Designing a minibinder against a bacterial 4-vinyl reductase 4VR domain-containing protein

Target sequence: MENKILKDLCFAPERGGLFYKEARYLLIRPEVLVTFQKEIEKELGEKADRILFQSGFQGGSLSSKKYREVFHFSDEEMVRFMIEMGPQIGWGRFELEGFDPVKKELSVKVYHSPFAEAYGSSTTPVCHFICGVLSGMAGVVFNQESKADEILCLAKGDSFCKFQLR

Starting binder sequence: GDEIDETTKRIIKDEDDGEVYEYELDIHLVYDENGKLKSAGFKVKAADPNVVLSMDVMDKILKIYDETVDELDEEEKKQ

This is the structural model for those sequences.
Amino acid sequence: MENKILKDLCFAPERGGLFYKEARYLLIRPEVLVTFQKEIEKELGEKADRILFQSGFQGGSLSSKKYREVFHFSDEEMVRFMIEMGPQIGWGRFELEGFDPVKKELSVKVYHSPFAEAYGSSTTPVCHFICGVLSGMAGVVFNQESKADEILCLAKGDSFCKFQLR
Amino acid sequence: GDEIDETTKRIIKDEDDGEVYEYELDIHLVYDENGKLKSAGFKVKAADPNVVLSMDVMDKILKIYDETVDELDEEEKKQ
Repeated sequence: MENKILKDLCFAPERGGLFYKEARYLLIRPEVLVTFQKEIEKELGEKADRILFQSGFQGGSLSSKKYREVFHFSDEEMVRFMIEMGPQIGWGRFELEGFDPVKKELSVKVYHSPFAEAYGSSTTPVCHFICGVLSGMAGVVFNQESKADEILCLAKGDSFCKFQLR
Repeated sequence: GDEIDETTKRIIKDEDDGEVYEYELDIHLVYDENGKLKSAGFKVKAADPNVVLSMDVMDKILKIYDETVDELDEEEKKQ
């Protein structure tokens, strides 16, 4: 697989910034984000899950709208682009297992989620950012409020993470 | 609506390191009242849900999906 994001990623030394199609990106190690997740879990309990999810949701929604406009994607082209973007920005290997625009169904596997790997063991799913991103994308594509669930998670001992919207 | 829904299945077999893997590709097609293809969707299942797919296998499955949709669309153009 060729990394199309890295190919077009621009370094602006005067700003100290990295940009893809004018969107600014950061290089952040997953341990930083997972430590943040664990600290807000200590403070907020279950509310932390929703905060992390909502952050991903906003990102997925905005990115989907932006790239659909820039590239004039169909719904399926947008979904495939976003799924291919996952590994290209280091979020693990994404596989589009199912997409149906009429049934409004989406199924995605993620192997080697850096969030789950850095988190370690958990009794519940932990990839709330990814779940949020997929839900935000689905909301744009299906033109309705959409919420995926992480039904398998590496942190729970499953072989991969799996996200499903029905 | 007056749309026509059709579901079809493809069984895909693939060999990796001497092992044969079987996948089910379910294709959902929606046609408008004039018989023109309006929408397509898909779902992939492996016989063993715990099998980790290589990127090459998934790319092959999606290519077969795309080709199948194109073939079905071309058949309608001949009407």

The target is a bacterial 4-vinyl reductase 4VR domain-containing protein, or possibly one domain of it. The site centres on its strand residues from Arg93 to Asp100, with the following loop, nearby Tyr111, and helical Glu76 and Arg80. The 79-residue binder pairs its third strand with the target's strand through backbone hydrogen bonds, while its second strand, a loop and its first helix add contacts.

All structures and binding effects described here come from computation, not from experiment. Each candidate is made from the best design so far, called the parent, and compared with it. Substitutions are always in the binder.

What happens on changing histidine 28 to aspartate, glycine 41 to tyrosine and tyrosine 65 to histidine? The candidate ranks far lower, with no reliable placement on the target. In the parent, His28 on the second strand hydrogen-bonds to target Asp100 and packs against it, Val102 and Lys103, while binder Gly41 and Tyr65 only graze the target. An aspartate may repel Asp100, but the three effects cannot be separated.

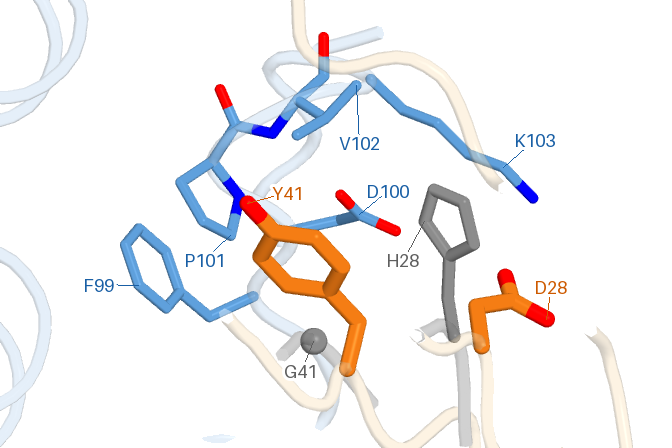
Glycine 41 to tyrosine and histidine 28 to aspartate are overlaid on the parent's pose near target Phe99 to Lys103, with old side chains gray, new ones orange and target residues blue. Here and below, any dashes link polar atoms that lie close in one sampled model; some don't hold up in repeat predictions, and the text doesn't count them.

How about serine 39 to alanine, phenylalanine 42 to leucine and leucine 53 to alanine? Together they are predicted to impair binding severely. The parent's Phe42 rests against target Leu96 and Gly98, and its Leu53 against target Glu95, while Ser39 makes little contact. The new arrangement is uncertain, but smaller side chains plausibly give up useful packing.

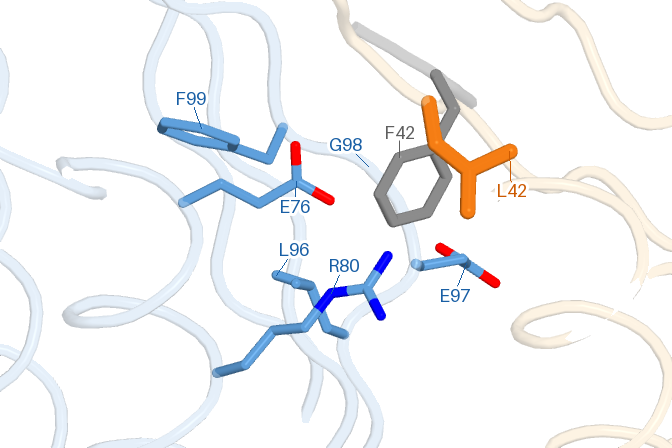
Phenylalanine 42 to leucine is overlaid on the parent's pose near target Leu96 to Phe99.

What follows from alanine 40 to leucine, valine 44 to isoleucine and proline 49 to serine? By the model, this candidate is much less likely to bind, and it has no dependable pose. The parent's Val44 packs against target Glu97 and pairs with its backbone, whereas the other two positions are peripheral. Extra bulk could disturb the strand pairing, or losing proline could loosen the loop.

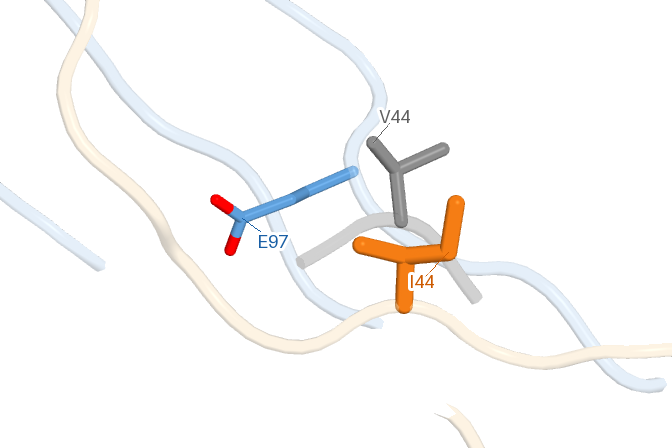
Valine 44 to isoleucine is overlaid on the parent's pose beside target Glu97.

How does alanine 40 to leucine fare with phenylalanine 42 to tyrosine and valine 51 to isoleucine? It comes out far behind, and the model cannot settle on a complex. Binder Ala40 and Val51 only brush the target in the parent, while Phe42 is packed against its strand. Tyrosine's hydroxyl may fit poorly there, though either other substitution could be responsible.

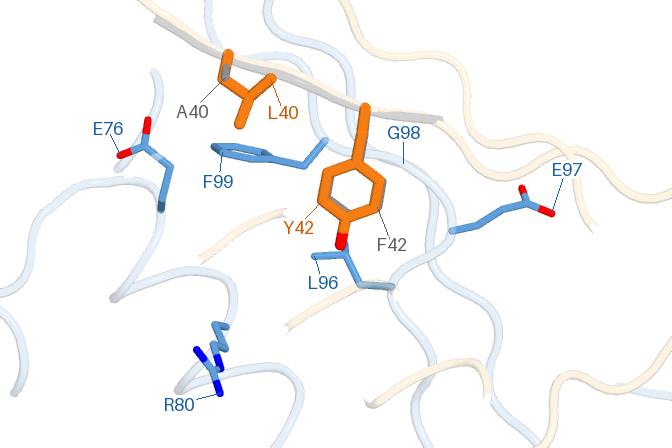
Phenylalanine 42 to tyrosine and alanine 40 to leucine appear with target Glu76, Arg80 and Leu96 to Phe99.

What does asparagine 50 to aspartate do? It is predicted to be harmless but no help, so the parent stays. Both versions of this loop residue skim target Ser159 and Phe160, which suggests the added charge has little to act on.

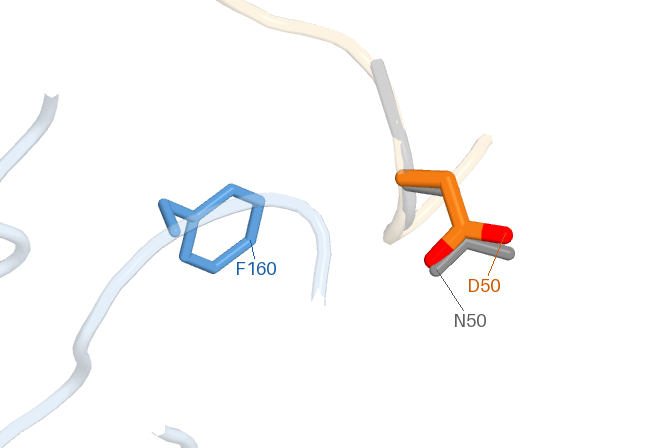
Asparagine 50 to aspartate appears beside target Phe160.

And aspartate 66 to histidine? The candidate ranks lower. On the parent's first helix, Asp66 forms a salt bridge with target Arg80 but also lies near the like charge of target Glu76. Histidine's contacts cannot be trusted, but losing the bridge may cost more than easing the repulsion gains.

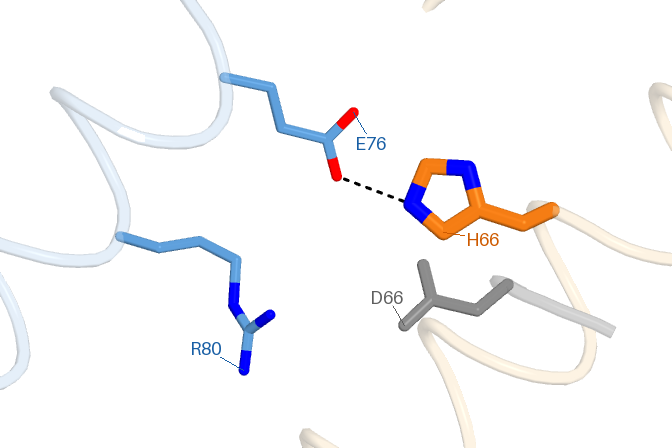
Aspartate 66 to histidine appears with target Glu76 and Arg80.

What comes of histidine 28 to serine, leucine 53 to phenylalanine and serine 54 to aspartate? The set is predicted to be very harmful and yields no convincing pose. Serine is probably too short to reproduce the contacts of binder His28. Binder Ser54 lies lightly against target Arg93 and Glu95, where aspartate would meet both charges. The effect of phenylalanine, replacing a leucine that packs against Glu95, is not isolated.

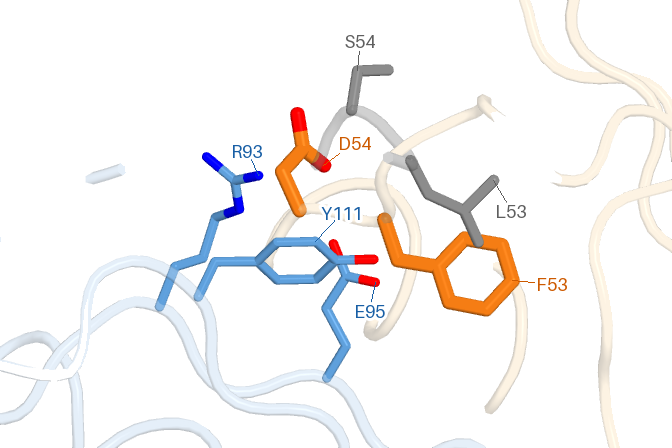
Leucine 53 to phenylalanine and serine 54 to aspartate appear with target Arg93, Glu95 and Tyr111.

Where do serine 39 to phenylalanine, phenylalanine 42 to tyrosine and valine 51 to alanine leave the design? It ranks far lower, with its placement unresolved. The parent's Ser39 just reaches target Pro101 and Val102, and its Val51 is similarly marginal. Every candidate replacing binder Phe42 has fallen well behind, which hints that the plain ring suits this spot, although none changes it alone.

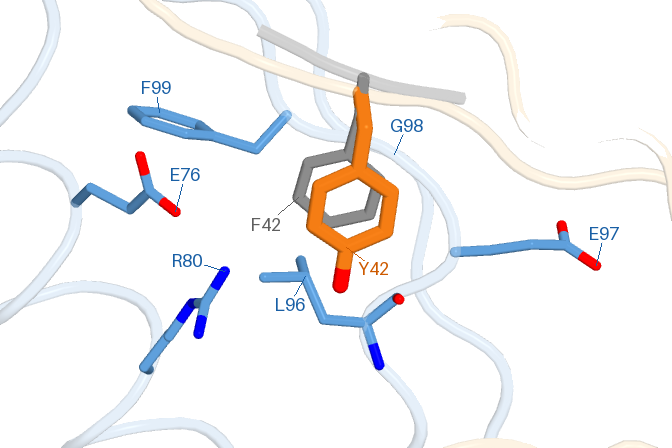
Phenylalanine 42 to tyrosine is overlaid on the parent's pose near target Glu76, Arg80 and Leu96 to Phe99.

What about leucine 53 to tryptophan, methionine 55 to aspartate and aspartate 59 to glutamate? They are predicted to improve binding greatly, and all three pass into the new parent. Binder Trp53 keeps the backbone hydrogen bonds to target Arg93 and Tyr111, and its broad ring system packs against Glu97 as well as Glu95. Binder Asp55 gives up methionine's packing against target Met1 and Arg93, although its charge may suit that arginine. Binder Glu59 has no lasting contact.

Elsewhere, binder Met58 gains packing against target Ile83 and Leu96, and binder Tyr65 gains a hydrogen bond to target Glu76. The helix may therefore sit more snugly, but no single substitution can take the credit.

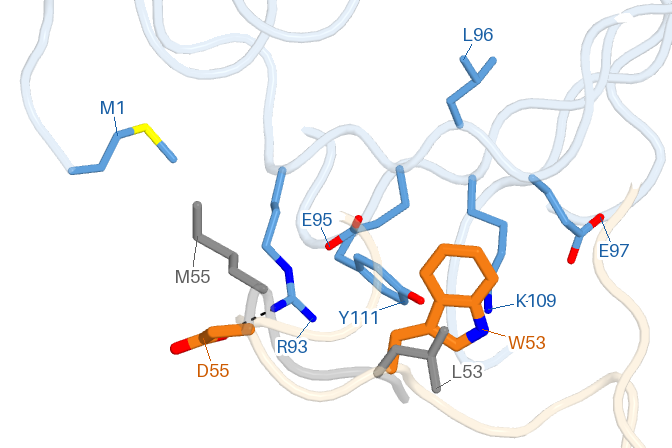
Leucine 53 to tryptophan and methionine 55 to aspartate appear with target Met1, Arg93, Glu95, Glu97 and Tyr111.

How does alanine 40 to methionine compare? It comes out behind in the prediction. On the binder's third strand, alanine grazes target Glu76 and Pro101, and methionine grazes only Pro101. The longer side chain gains no packing, but so small a contact change does not explain the drop.

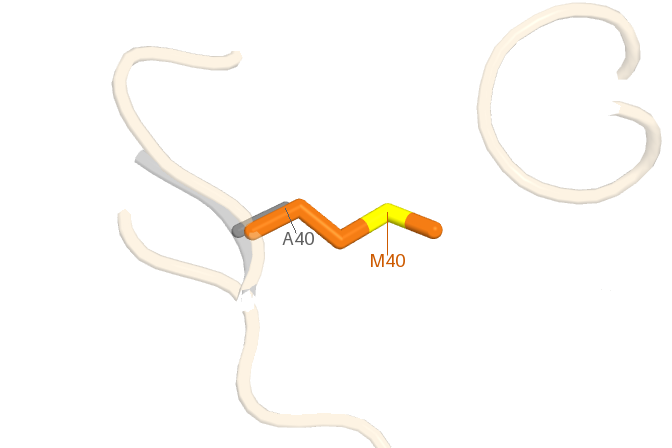
Alanine 40 to methionine is shown, with no target residue close enough to draw.

What is the effect of valine 44 to asparagine? The model makes binding much less likely and finds no secure placement. Valine favors strand geometry and asparagine much less so, so the substitution may undermine both backbone pairing and packing with target Glu97.

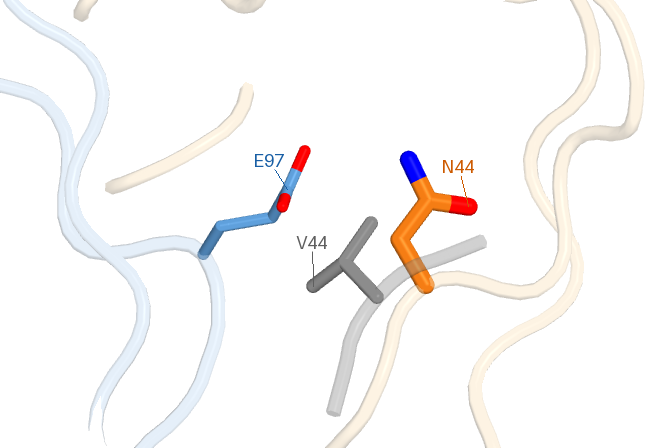
Valine 44 to asparagine is overlaid on the parent's pose beside target Glu97.

And lysine 38 to valine? This candidate ranks higher and becomes the parent. Neither residue contacts the target steadily, so the effect is probably indirect, perhaps through valine stabilizing the third strand. Binder Asp5 gains a salt bridge with target Lys103, and binder Asp55 now packs against target Arg93. Meanwhile binder Val44 loses its packing against target Glu97, and binder Trp53 against target Glu95 and Glu97, so those contacts appear dispensable.

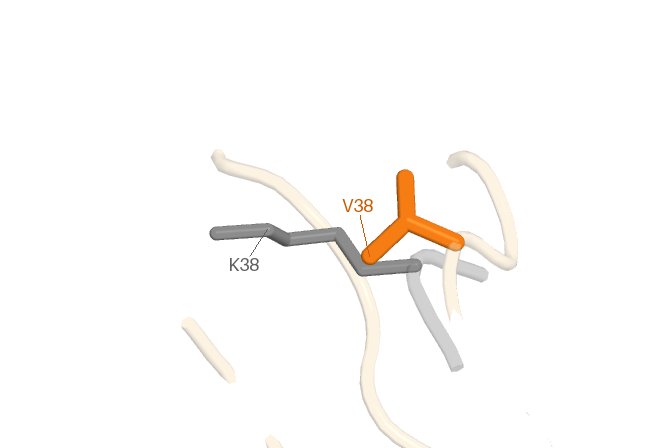
Lysine 38 to valine is shown, with no target residue near enough to draw.

What does valine 51 to tyrosine bring? It is predicted to impair binding sharply. Both residues make a backbone hydrogen bond to target Lys109, so the contacts leave the result unexplained. The binder's loop may accommodate the large ring poorly.

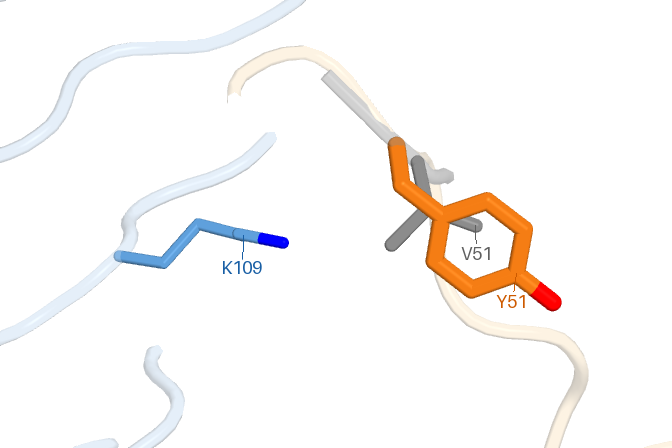
Valine 51 to tyrosine appears beside target Lys109.

How does tyrosine 65 to glutamate turn out? It ranks far below the parent, whose Tyr65 now only brushes target Glu76 and Arg80. Glutamate forms a salt bridge with Arg80, and binder Asp55 trades packing for a salt bridge with target Arg93. Added bridges thus do not guarantee a better prediction. Here the cost may be negative charge crowding near target Glu76 and binder Asp66.

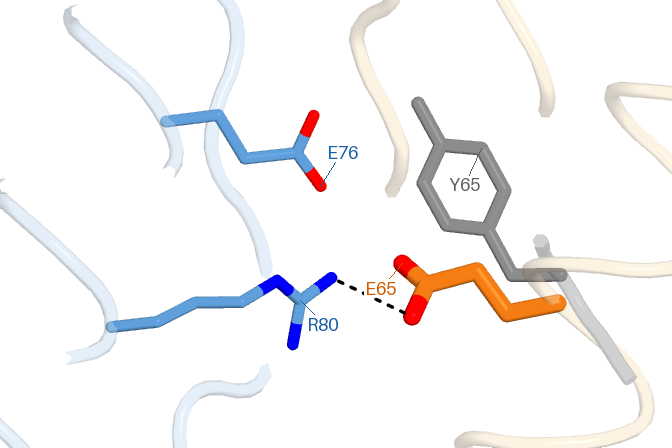
Tyrosine 65 to glutamate appears with target Glu76 and Arg80.

What happens with glycine 41 to histidine, proline 49 to methionine and asparagine 50 to tyrosine? The candidate comes out far behind, without a trustworthy pose. The parent's Gly41 skims target Phe99 to Pro101, and its two loop residues make glancing contact with target Phe160. Larger side chains may crowd the interface or reshape the loop, but their separate roles are unknown.

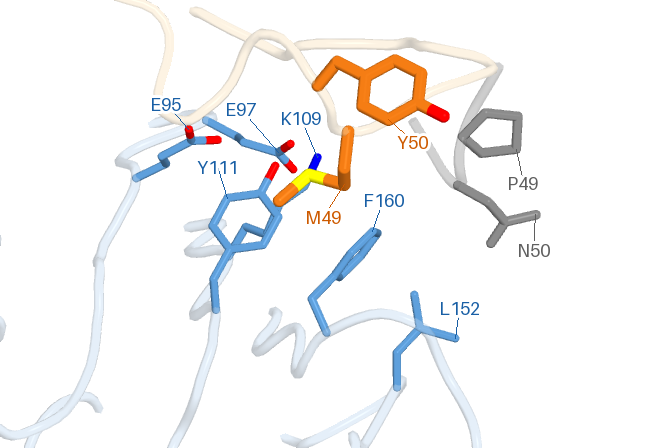
Asparagine 50 to tyrosine and proline 49 to methionine are overlaid on the parent's pose near target Lys109, Tyr111, Leu152 and Phe160.

The best design overall carries lysine 38 to valine, leucine 53 to tryptophan, methionine 55 to aspartate and aspartate 59 to glutamate. It ranks far above the start, and its interface is predicted with confidence.

Final binder sequence: GDEIDETTKRIIKDEDDGEVYEYELDIHLVYDENGKLVSAGFKVKAADPNVVWSDDVMEKILKIYDETVDELDEEEKKQ

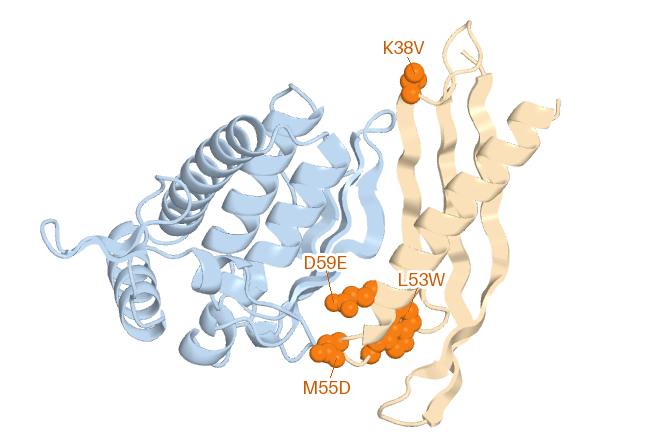
The final complex shows the target in pale blue and the binder in pale orange, with side chains that differ from the start as orange spheres.

Against this target, the predictions favor a paired strand, with binder Phe42 and Val44 bonding to the backbones of target Phe99 and Glu97. A plain aromatic ring seems to suit position 42, and strand-friendly valine suits 38 and 44. Beside them, polar binder His28 hydrogen-bonds to target Asp100, and nonpolar binder Val30 packs against target Val102. Binder Asp5, Lys43 and Asp66 supply opposite charges to target Lys103, Glu105 and Arg80, respectively.

The binder's loop offers backbone hydrogen bonds from positions 51 and 53 to target Lys109, Arg93 and Tyr111. Nonpolar binder Val52 covers target Tyr111 and Phe160, and binder Met58 lies against target Glu95 and Glu97. Binder Trp53, Asp55 and Glu59 are favored as a set. The predictions argue against methionine at binder position 40, asparagine at 44, tyrosine at 51, glutamate at 65 and histidine at 66. They also discourage replacing binder His28, Gly41, Phe42 or Pro49, though that evidence comes only from combined substitutions.